# A nanobody against aminoglycoside phosphotransferase

The target is aminoglycoside phosphotransferase from Pseudomonadota: MAEWPRGWWPIENLDHRRAFREELEAEVGAGHLLKGMALDAIARRDGSDDYLFAAEDGRVAEVRLTFGNHPERPPWPEAVLYESLEAWRRSRRGDMQN

The starting nanobody, numbered sequentially along its chain: QVQLQESGGGLVQAGGSLRLSCAASGTTSNIKAMGWYRQAPGKEREFVAAILRNGRTLYADSVKGRFTISRDNAKNTVYLQMNSLKPEDTAVYYCAVSRTGGFYRGDLAYWGQGTQVTVSS

Modelled complex:
């Protein structure tokens, strides 16, 4: 059984991870929940603009990127911050039951 | 509806170059990314390169530094400049377009018919 919820896939290509990290950095403006956090892209939801980013401290953020390549007005890009990867997986347990 | 027309494939010697083109027509206002996959005989289609709506480019590790993707937004056309070609680059190259800002298999809405690239030793 894969560790990822249904529809989620890891991003293993380092060039791809950098590209999505840079896009997140471009979108996160002053006052945003994620401002100042060092994040790296670790997973994506297939067929969507939803991405999972990880911080070194173990927290993860699920973010819906806009792909606008410019600062967004908070709360965009919409993001939910989780205390750990496992906390995020637990929030996704319902996506795996059907 | 989006139609994709590839061109530029052919036979080339190892170390040579080719330039692929893919023109999109139809209802193109919803295209968020364009790019290329390829399929060698007996293998699954694999990602090659993409250019996203935000202008960022993505490359497979096997082609980075040798292939360059670019886009002419006025023509809804994407190009793949392939340099330093190797026999392992031999494949049918498929153009595709994405309905999201990414370019993974599940993001892709339309595919071209493919163009053959053959690299001889």
């Amino acid at each position: 059984m894969a560790e990822w919820p249904r529809g989620w896939w890891p991003i293993e290509n380092l060039d791809h991870r950098r590209a999505f990290r840079e896009e997140l950095e471009a979108e996160v403006g002053a006052g945003h929940l994620l401002k100042g956090m060092a994040l790296d892209a670790i997973a994506r939801r297939d067929g969507s603009d939803d991405y999972l980013f990880a911080a070194e401290d173990g927290r993860v953020a699920e973010v819906r990127l806009t792909f606008g390549n410019h600062p967004e007005r908070p709360p965009w890009p919409e993001a939910v911050l989780y205390e750990s990867l496992e906390a995020w997986r637990r929030s996704r347990r319902g996506d795996m039951q059907n | 509806q989006v139609q994709l027309q590839e061109s530029g494939g052919g036979l080339v010697q190892a170390g040579g170059s080719l330039r692929l083109s893919c023109a999109a027509s139809g209802t193109t206002s919803n295209i968020k990314a364009m790019g290329w996959y390829r399929q060698a005989p007996g293998k699954e289609r694999e990602f090659v390169a993409a250019i996203l709506r935000n202008g960022r480019t993505l490359y497979a590790d096997s082609v980075k530094g040798r292939f360059t993707i670019s886009r002419d937004n006025a023509k809804n056309t994407v190009y793949l400049q392939m340099n330093s070609l190797k026999p392992e680059d031999t494949a049918v190259y498929y153009c595709a377009v994405s309905r999201t800002g990414g370019f993974y298999r599940g993001d892709l809405a339309y595919w071209g018919q493919g163009t053959q690239v053959t690299v001889s030793s």

Every structure and outcome here reflects a computer prediction of the interface, and none comes from an experiment.

## Around the target's H16

What does Y104A do? Y104, in the nanobody's CDR3, hydrogen bonds to the target's H16 and lies against H16, F20 and R44. The mutation is predicted to impair binding severely, and the model can no longer place the nanobody with confidence. Alanine has neither the ring nor the hydroxyl, which probably leaves an important patch between the target's helix and strand uncovered.

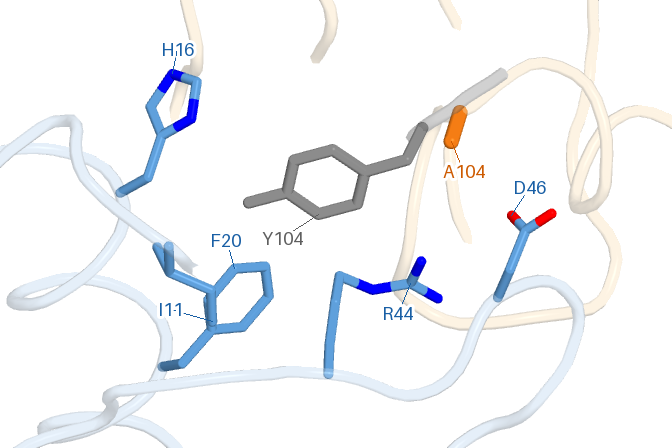
Y104A beside the target's H16, F20 and R44, with the old side chain in gray, the new one in orange and target residues in blue. Dashes in these pictures mark polar contacts in a single prediction; only those that persist from model to model count as bonds in the text.

How about Y59T, in CDR2? This tyrosine only grazes the target's N13, D15 and H16. The variant ranks about level with the starting design, which stays in place. Threonine still brushes N13 and H16, and the ring seems to have been contributing little.

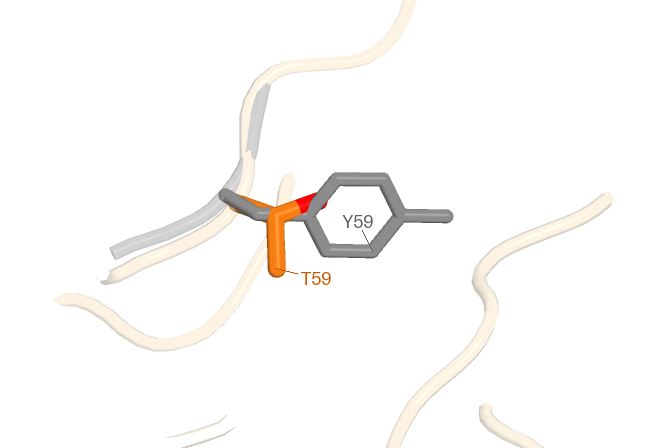
Y59T, with no target residue near enough to be drawn.

What happens with G102F? This CDR3 glycine makes only glancing contact with the target's D49, Y51 and F67. The variant is a much poorer predicted binder, with no reliable bound structure. A glycine with few contacts need not have free space beside it: a ring may not fit here, or the loop may need a backbone shape that glycine adopts easily.

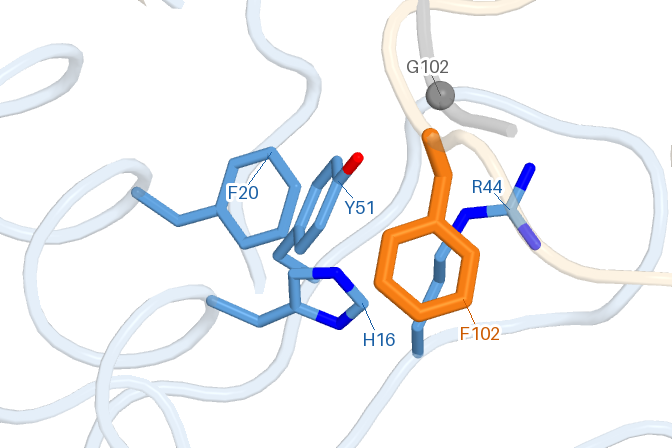
G102F near the target's H16, F20, R44 and Y51.

## CDR3, from the target's D46–D49 loop to its helix

How does T100Y fare? The nanobody's T100 rests on G47 and S48 in a target loop. The mutation is predicted to strengthen binding, and it gives the best design so far. Y100 keeps those contacts, extends to D49 and hydrogen bonds to the backbone of G47, although the nanobody's G106 loses its backbone hydrogen bond to the target's D46. Glycine and serine leave a loop's backbone exposed, and a flat ring is probably a good way to cover it.

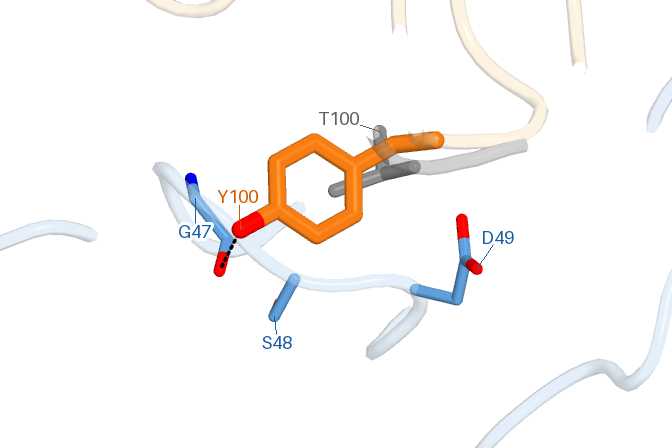
T100Y beside the target's G47, S48 and D49.

What about D107Y, along the same target loop? The nanobody's D107 hydrogen bonds to the backbone of G47, but also sits near the like charge of D46. With tyrosine, the design ranks far below the best so far. The new side chain lies against the target's R44, D46 and G47 and hydrogen bonds to the backbone of R45, while the bond to G47 disappears. Extra contact and relief from repulsion apparently cannot replace the aspartate, which may help set the position of CDR3.

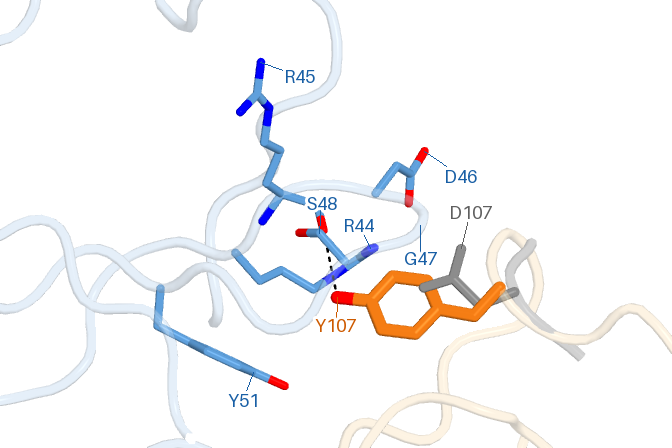
D107Y near the target's R44, R45, D46 and G47.

What does a methyl group do in G101A? The nanobody's G101 hydrogen bonds through its backbone to the target's D49. The result is a better predicted binder, so A101 is carried forward with Y100. Alanine retains the bond and adds contact with the target's F67. Elsewhere, the backbones of the nanobody's Y59 and G102 gain hydrogen bonds to N13 and H16 respectively, while Y104 loses contact with F20. The methyl probably fills a small hydrophobic gap, and it may also steady the loop.

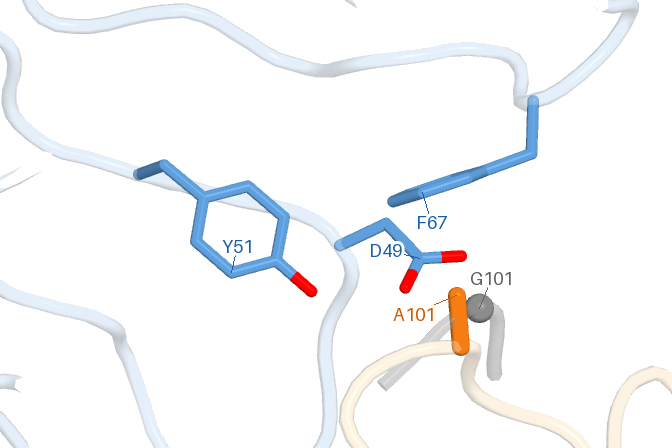
G101A with the target's D49, Y51 and F67.

How does Y100L compare? The nanobody's Y100 covers the target's G47, S48 and D49 and bonds to the G47 backbone. Leucine is predicted to weaken binding sharply. It still touches G47 and S48, but both the hydrogen bond and the D49 contact are gone. Hydrophobic bulk alone seems insufficient, perhaps because a branched side chain cannot lie along the loop as a ring does.

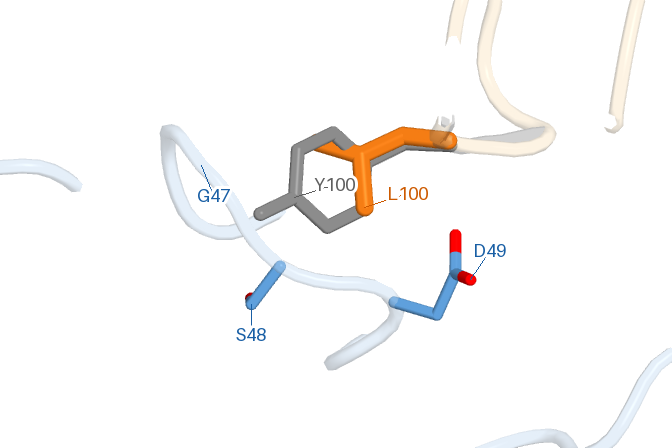
Y100L beside the target's G47, S48 and D49.

What comes of removing a hydroxyl with Y104F? In the best design so far, Y104 sits against the target's H16 and R44. The variant ranks lower. Phenylalanine keeps both contacts and even regains F20, so the contacts do not explain the drop. The hydroxyl may suit these polar neighbors, although the hydrogen bond it made in the starting design is no longer evident before this mutation.

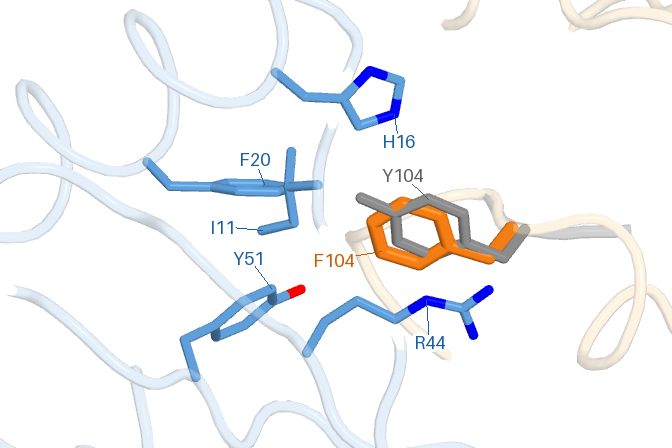
Y104F among the target's H16, F20, R44 and Y51.

And Y100G? It removes the nanobody side chain that spans the target's G47 through D49 and bonds to the G47 backbone. Predicted binding is greatly impaired, and no dependable placement emerges. Glycine leaves nothing to cover the target loop, and it may also make CDR3 too flexible.

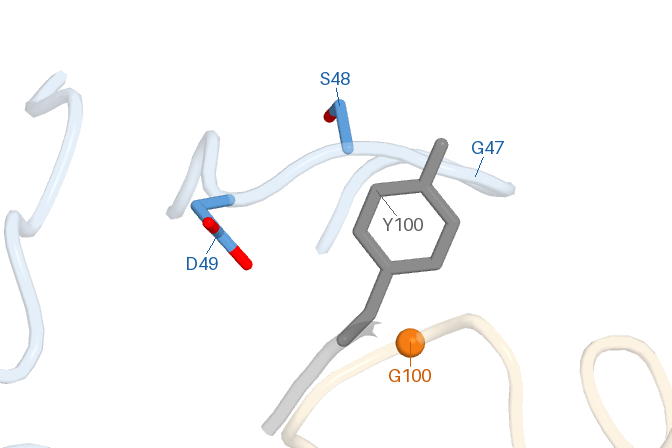
Y100G next to the target's G47, S48 and D49.

## CDR2, between the target's F67 and A19

What does L52V change? The nanobody's L52 leans on the target's F67. Valine ranks higher and joins Y100 and A101 in the best design so far. It still touches F67, and the differences appear nearby: the nanobody's R56 and L58 both gain contact with the target's A19, while R56 gives up a hydrogen bond to the E22 backbone. The shorter side chain may let CDR2 settle more snugly against the helix.

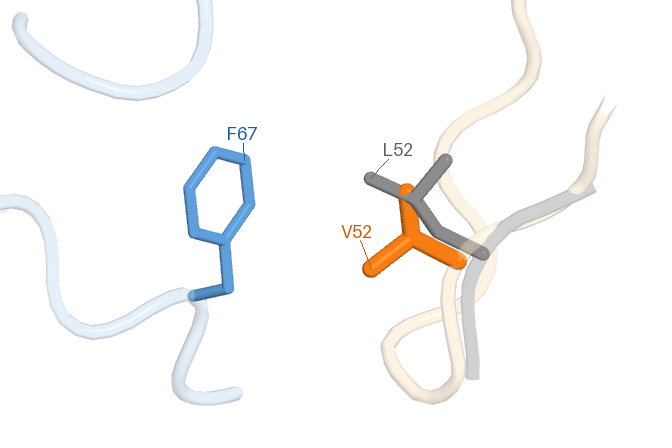
L52V beside the target's F67.

How does the interface respond to L58N? The nanobody's L58 lies on H16 and A19 of the target's helix. The mutation is predicted to weaken binding drastically, leaving the bound arrangement uncertain. Asparagine is close to leucine in size but polar, so the likely cost is an amide where a hydrophobic side chain had covered a histidine ring and an alanine methyl.

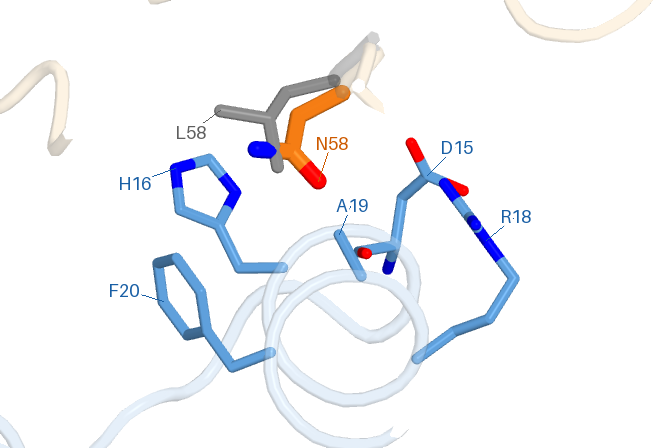
L58N laid onto the earlier design's pose, near the target's H16, R18 and A19.

## The target's acidic loop and neighboring strands

What follows from D107G? The nanobody's aspartate still bonds to the target's G47 backbone and still sits close to the negative D46. The glycine variant is a far poorer predicted binder. It hardly reaches D46 or G47, and the effects spread to CDR2, where V52 and N54 lose contact with the target's F67. The nanobody's R56 is also no longer near the target's R18. Both a large and a minimal replacement remove the repulsion at 107 and fare badly, which suggests that the aspartate's hydrogen bond, or its role in shaping CDR3, outweighs that cost.

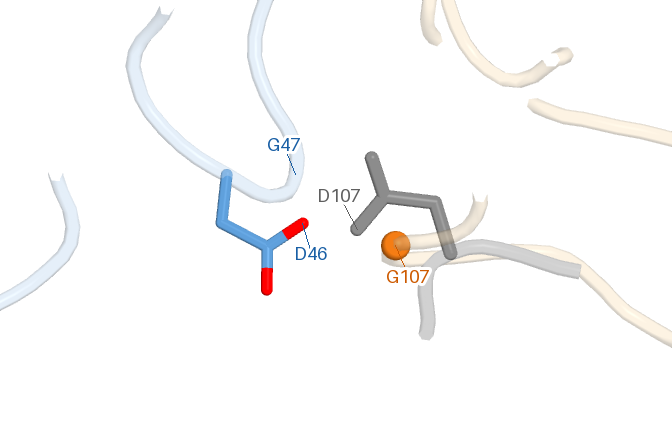
D107G near the target's D46 and G47.

What difference does Y100F make? The nanobody's tyrosine offers a ring to the target's G47, S48 and D49, and a hydrogen bond to the G47 backbone. Predicted binding is essentially unchanged, and Y100 is retained. Phenylalanine loses the bond but covers the same stretch. Set beside threonine, leucine and glycine, this points to the aromatic ring as the useful feature, with the hydroxyl largely optional.

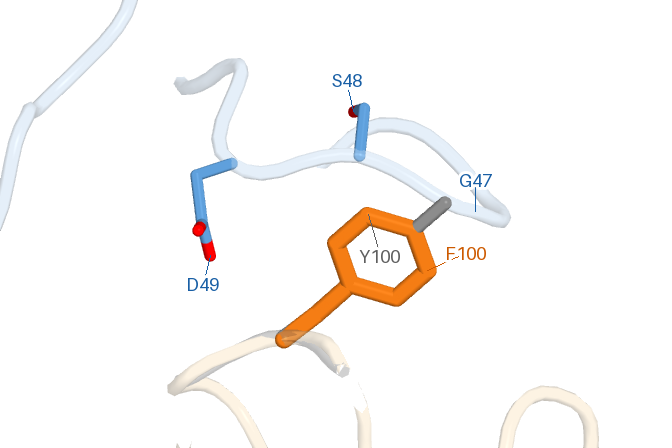
Y100F beside the target's G47, S48 and D49.

What about K32Y, in CDR1? The nanobody's K32 forms a salt bridge with the target's D49. This variant ranks much lower, and the model cannot settle on a bound structure. Tyrosine has no positive charge to offer the aspartate, and its rigid ring may also fit poorly where the flexible lysine lay.

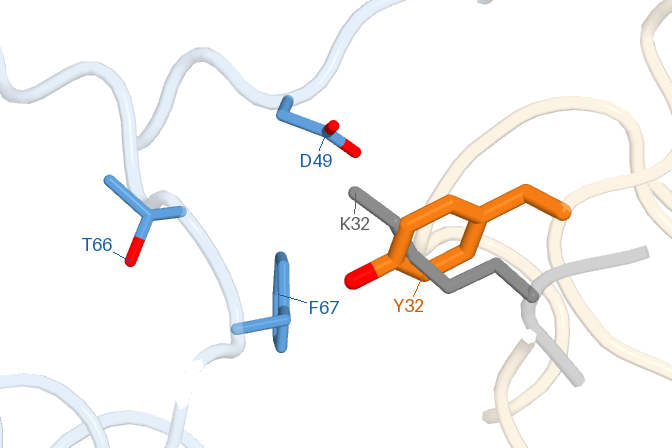
K32Y near the target's D49, T66 and F67.

How does G102L turn out? The nanobody's G102 now hydrogen bonds through its backbone to the target's H16. Leucine is predicted to impair binding heavily. It reaches the target's F20 and R44, but the backbone bond is lost and the nanobody's Y104 no longer rests on H16. Together with the phenylalanine result, this suggests that bulk at 102 disrupts the way CDR3 sits, even when it makes contacts of its own.

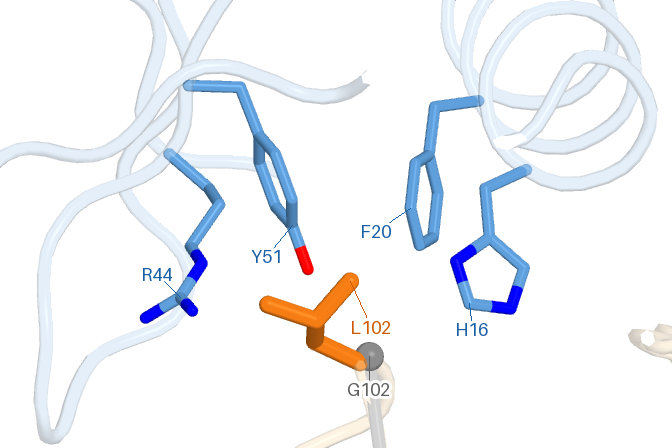
G102L among the target's H16, F20, R44 and Y51.

## Along the target's helix

What is the effect of R56Q? In CDR2, R56 lies against the target's A19, E22 and E23 and forms salt bridges with the glutamates, though it is also near the positive R18. Glutamine makes a poorer predicted binder. It touches A19 and hydrogen bonds to its backbone, but the salt bridges vanish. The nanobody's V52 also loses contact with F67, as does L58 with A19. A long, positive side chain appears to suit this acidic end of the helix despite the nearby arginine.

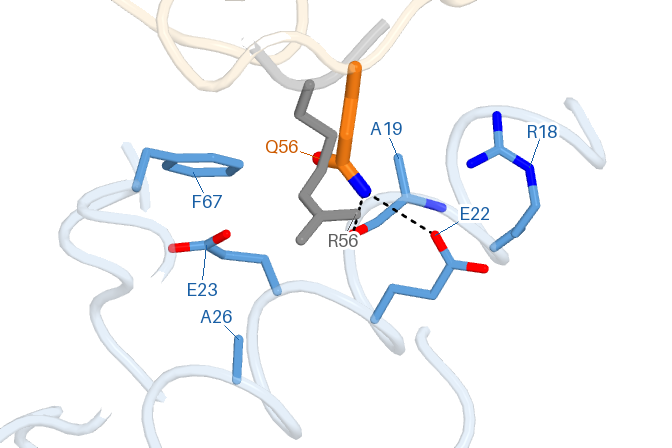
R56Q near the target's R18, A19, E22 and E23.

Where does Y104Q land? The nanobody's Y104 ring is still supported by the target's H16 and R44. Glutamine ranks below the best design so far. It keeps only the R44 contact, the nanobody's G102 shifts its backbone hydrogen bond from the target's H16 to Y51, and the nanobody's T57 loses a backbone bond to R18. With alanine, phenylalanine and glutamine all falling short, this site seems to favor a ring and a polar tip together.

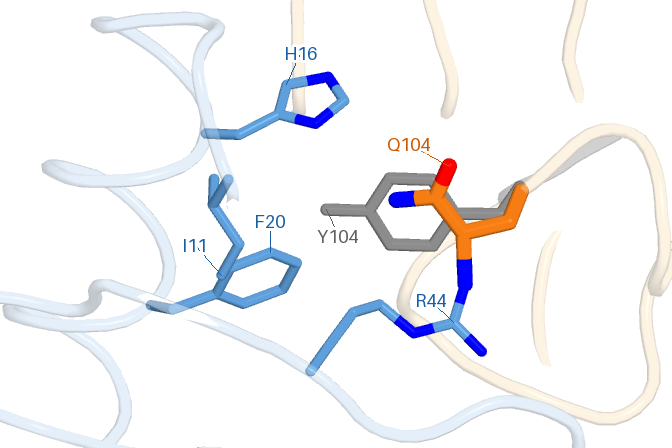
Y104Q beside the target's H16, F20 and R44.

What does Y59R bring? At this stage the nanobody's Y59 hydrogen bonds through its backbone to the target's D15. The ranking stays about the same, and the tyrosine is kept. Arginine preserves the backbone bond and forms no salt bridge with D15. As with threonine earlier, the side chain seems to matter little, which makes sense for a contact made by the main chain.

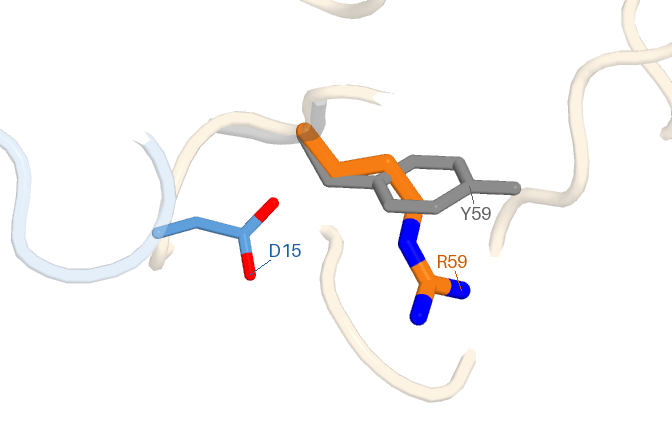
Y59R near the target's D15.

## The interface as a whole

The best design overall carries L52V+T100Y+G101A. It ranks far above the starting nanobody, and its interface is predicted with confidence.

Its sequence is: QVQLQESGGGLVQAGGSLRLSCAASGTTSNIKAMGWYRQAPGKEREFVAAIVRNGRTLYADSVKGRFTISRDNAKNTVYLQMNSLKPEDTAVYYCAVSRYAGFYRGDLAYWGQGTQVTVSS

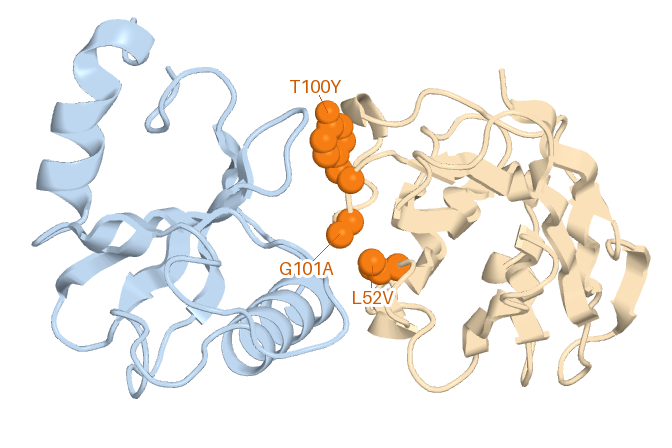
The final complex, with the target in pale blue, the nanobody in pale orange and the side chains that differ from the start as orange spheres.

On the target's D46–D49 loop, the predictions favor an aromatic ring at nanobody position 100, either tyrosine or phenylalanine, with lysine at 32 to pair with D49 and aspartate at 107 to bond to the G47 backbone. Against the target's F67 they favor small hydrophobic side chains: alanine at 101 and valine at 52.

Along the target's helix, they favor tyrosine at 104 between H16 and R44, hydrophobic leucine at 58 over H16 and A19, and positive arginine at 56 for E22 and E23. Glycine is preferred at 102, where the backbone meets H16, while 59 tolerates quite different side chains. The nanobody's F47, N54 and K64 also make contact in the model, but they were not varied, so their importance is untested.

The changes to avoid, by these predictions, are bulk at 102, leucine or glycine at 100, a polar amide at 58, loss of either the ring or the hydroxyl at 104, and removal of the charges at 32 and 56. Nor is D107 worth trading away simply because it sits near another acid. This target appears to want close fit and well-placed charge, and a larger side chain with new contacts can still make a poorer predicted binder.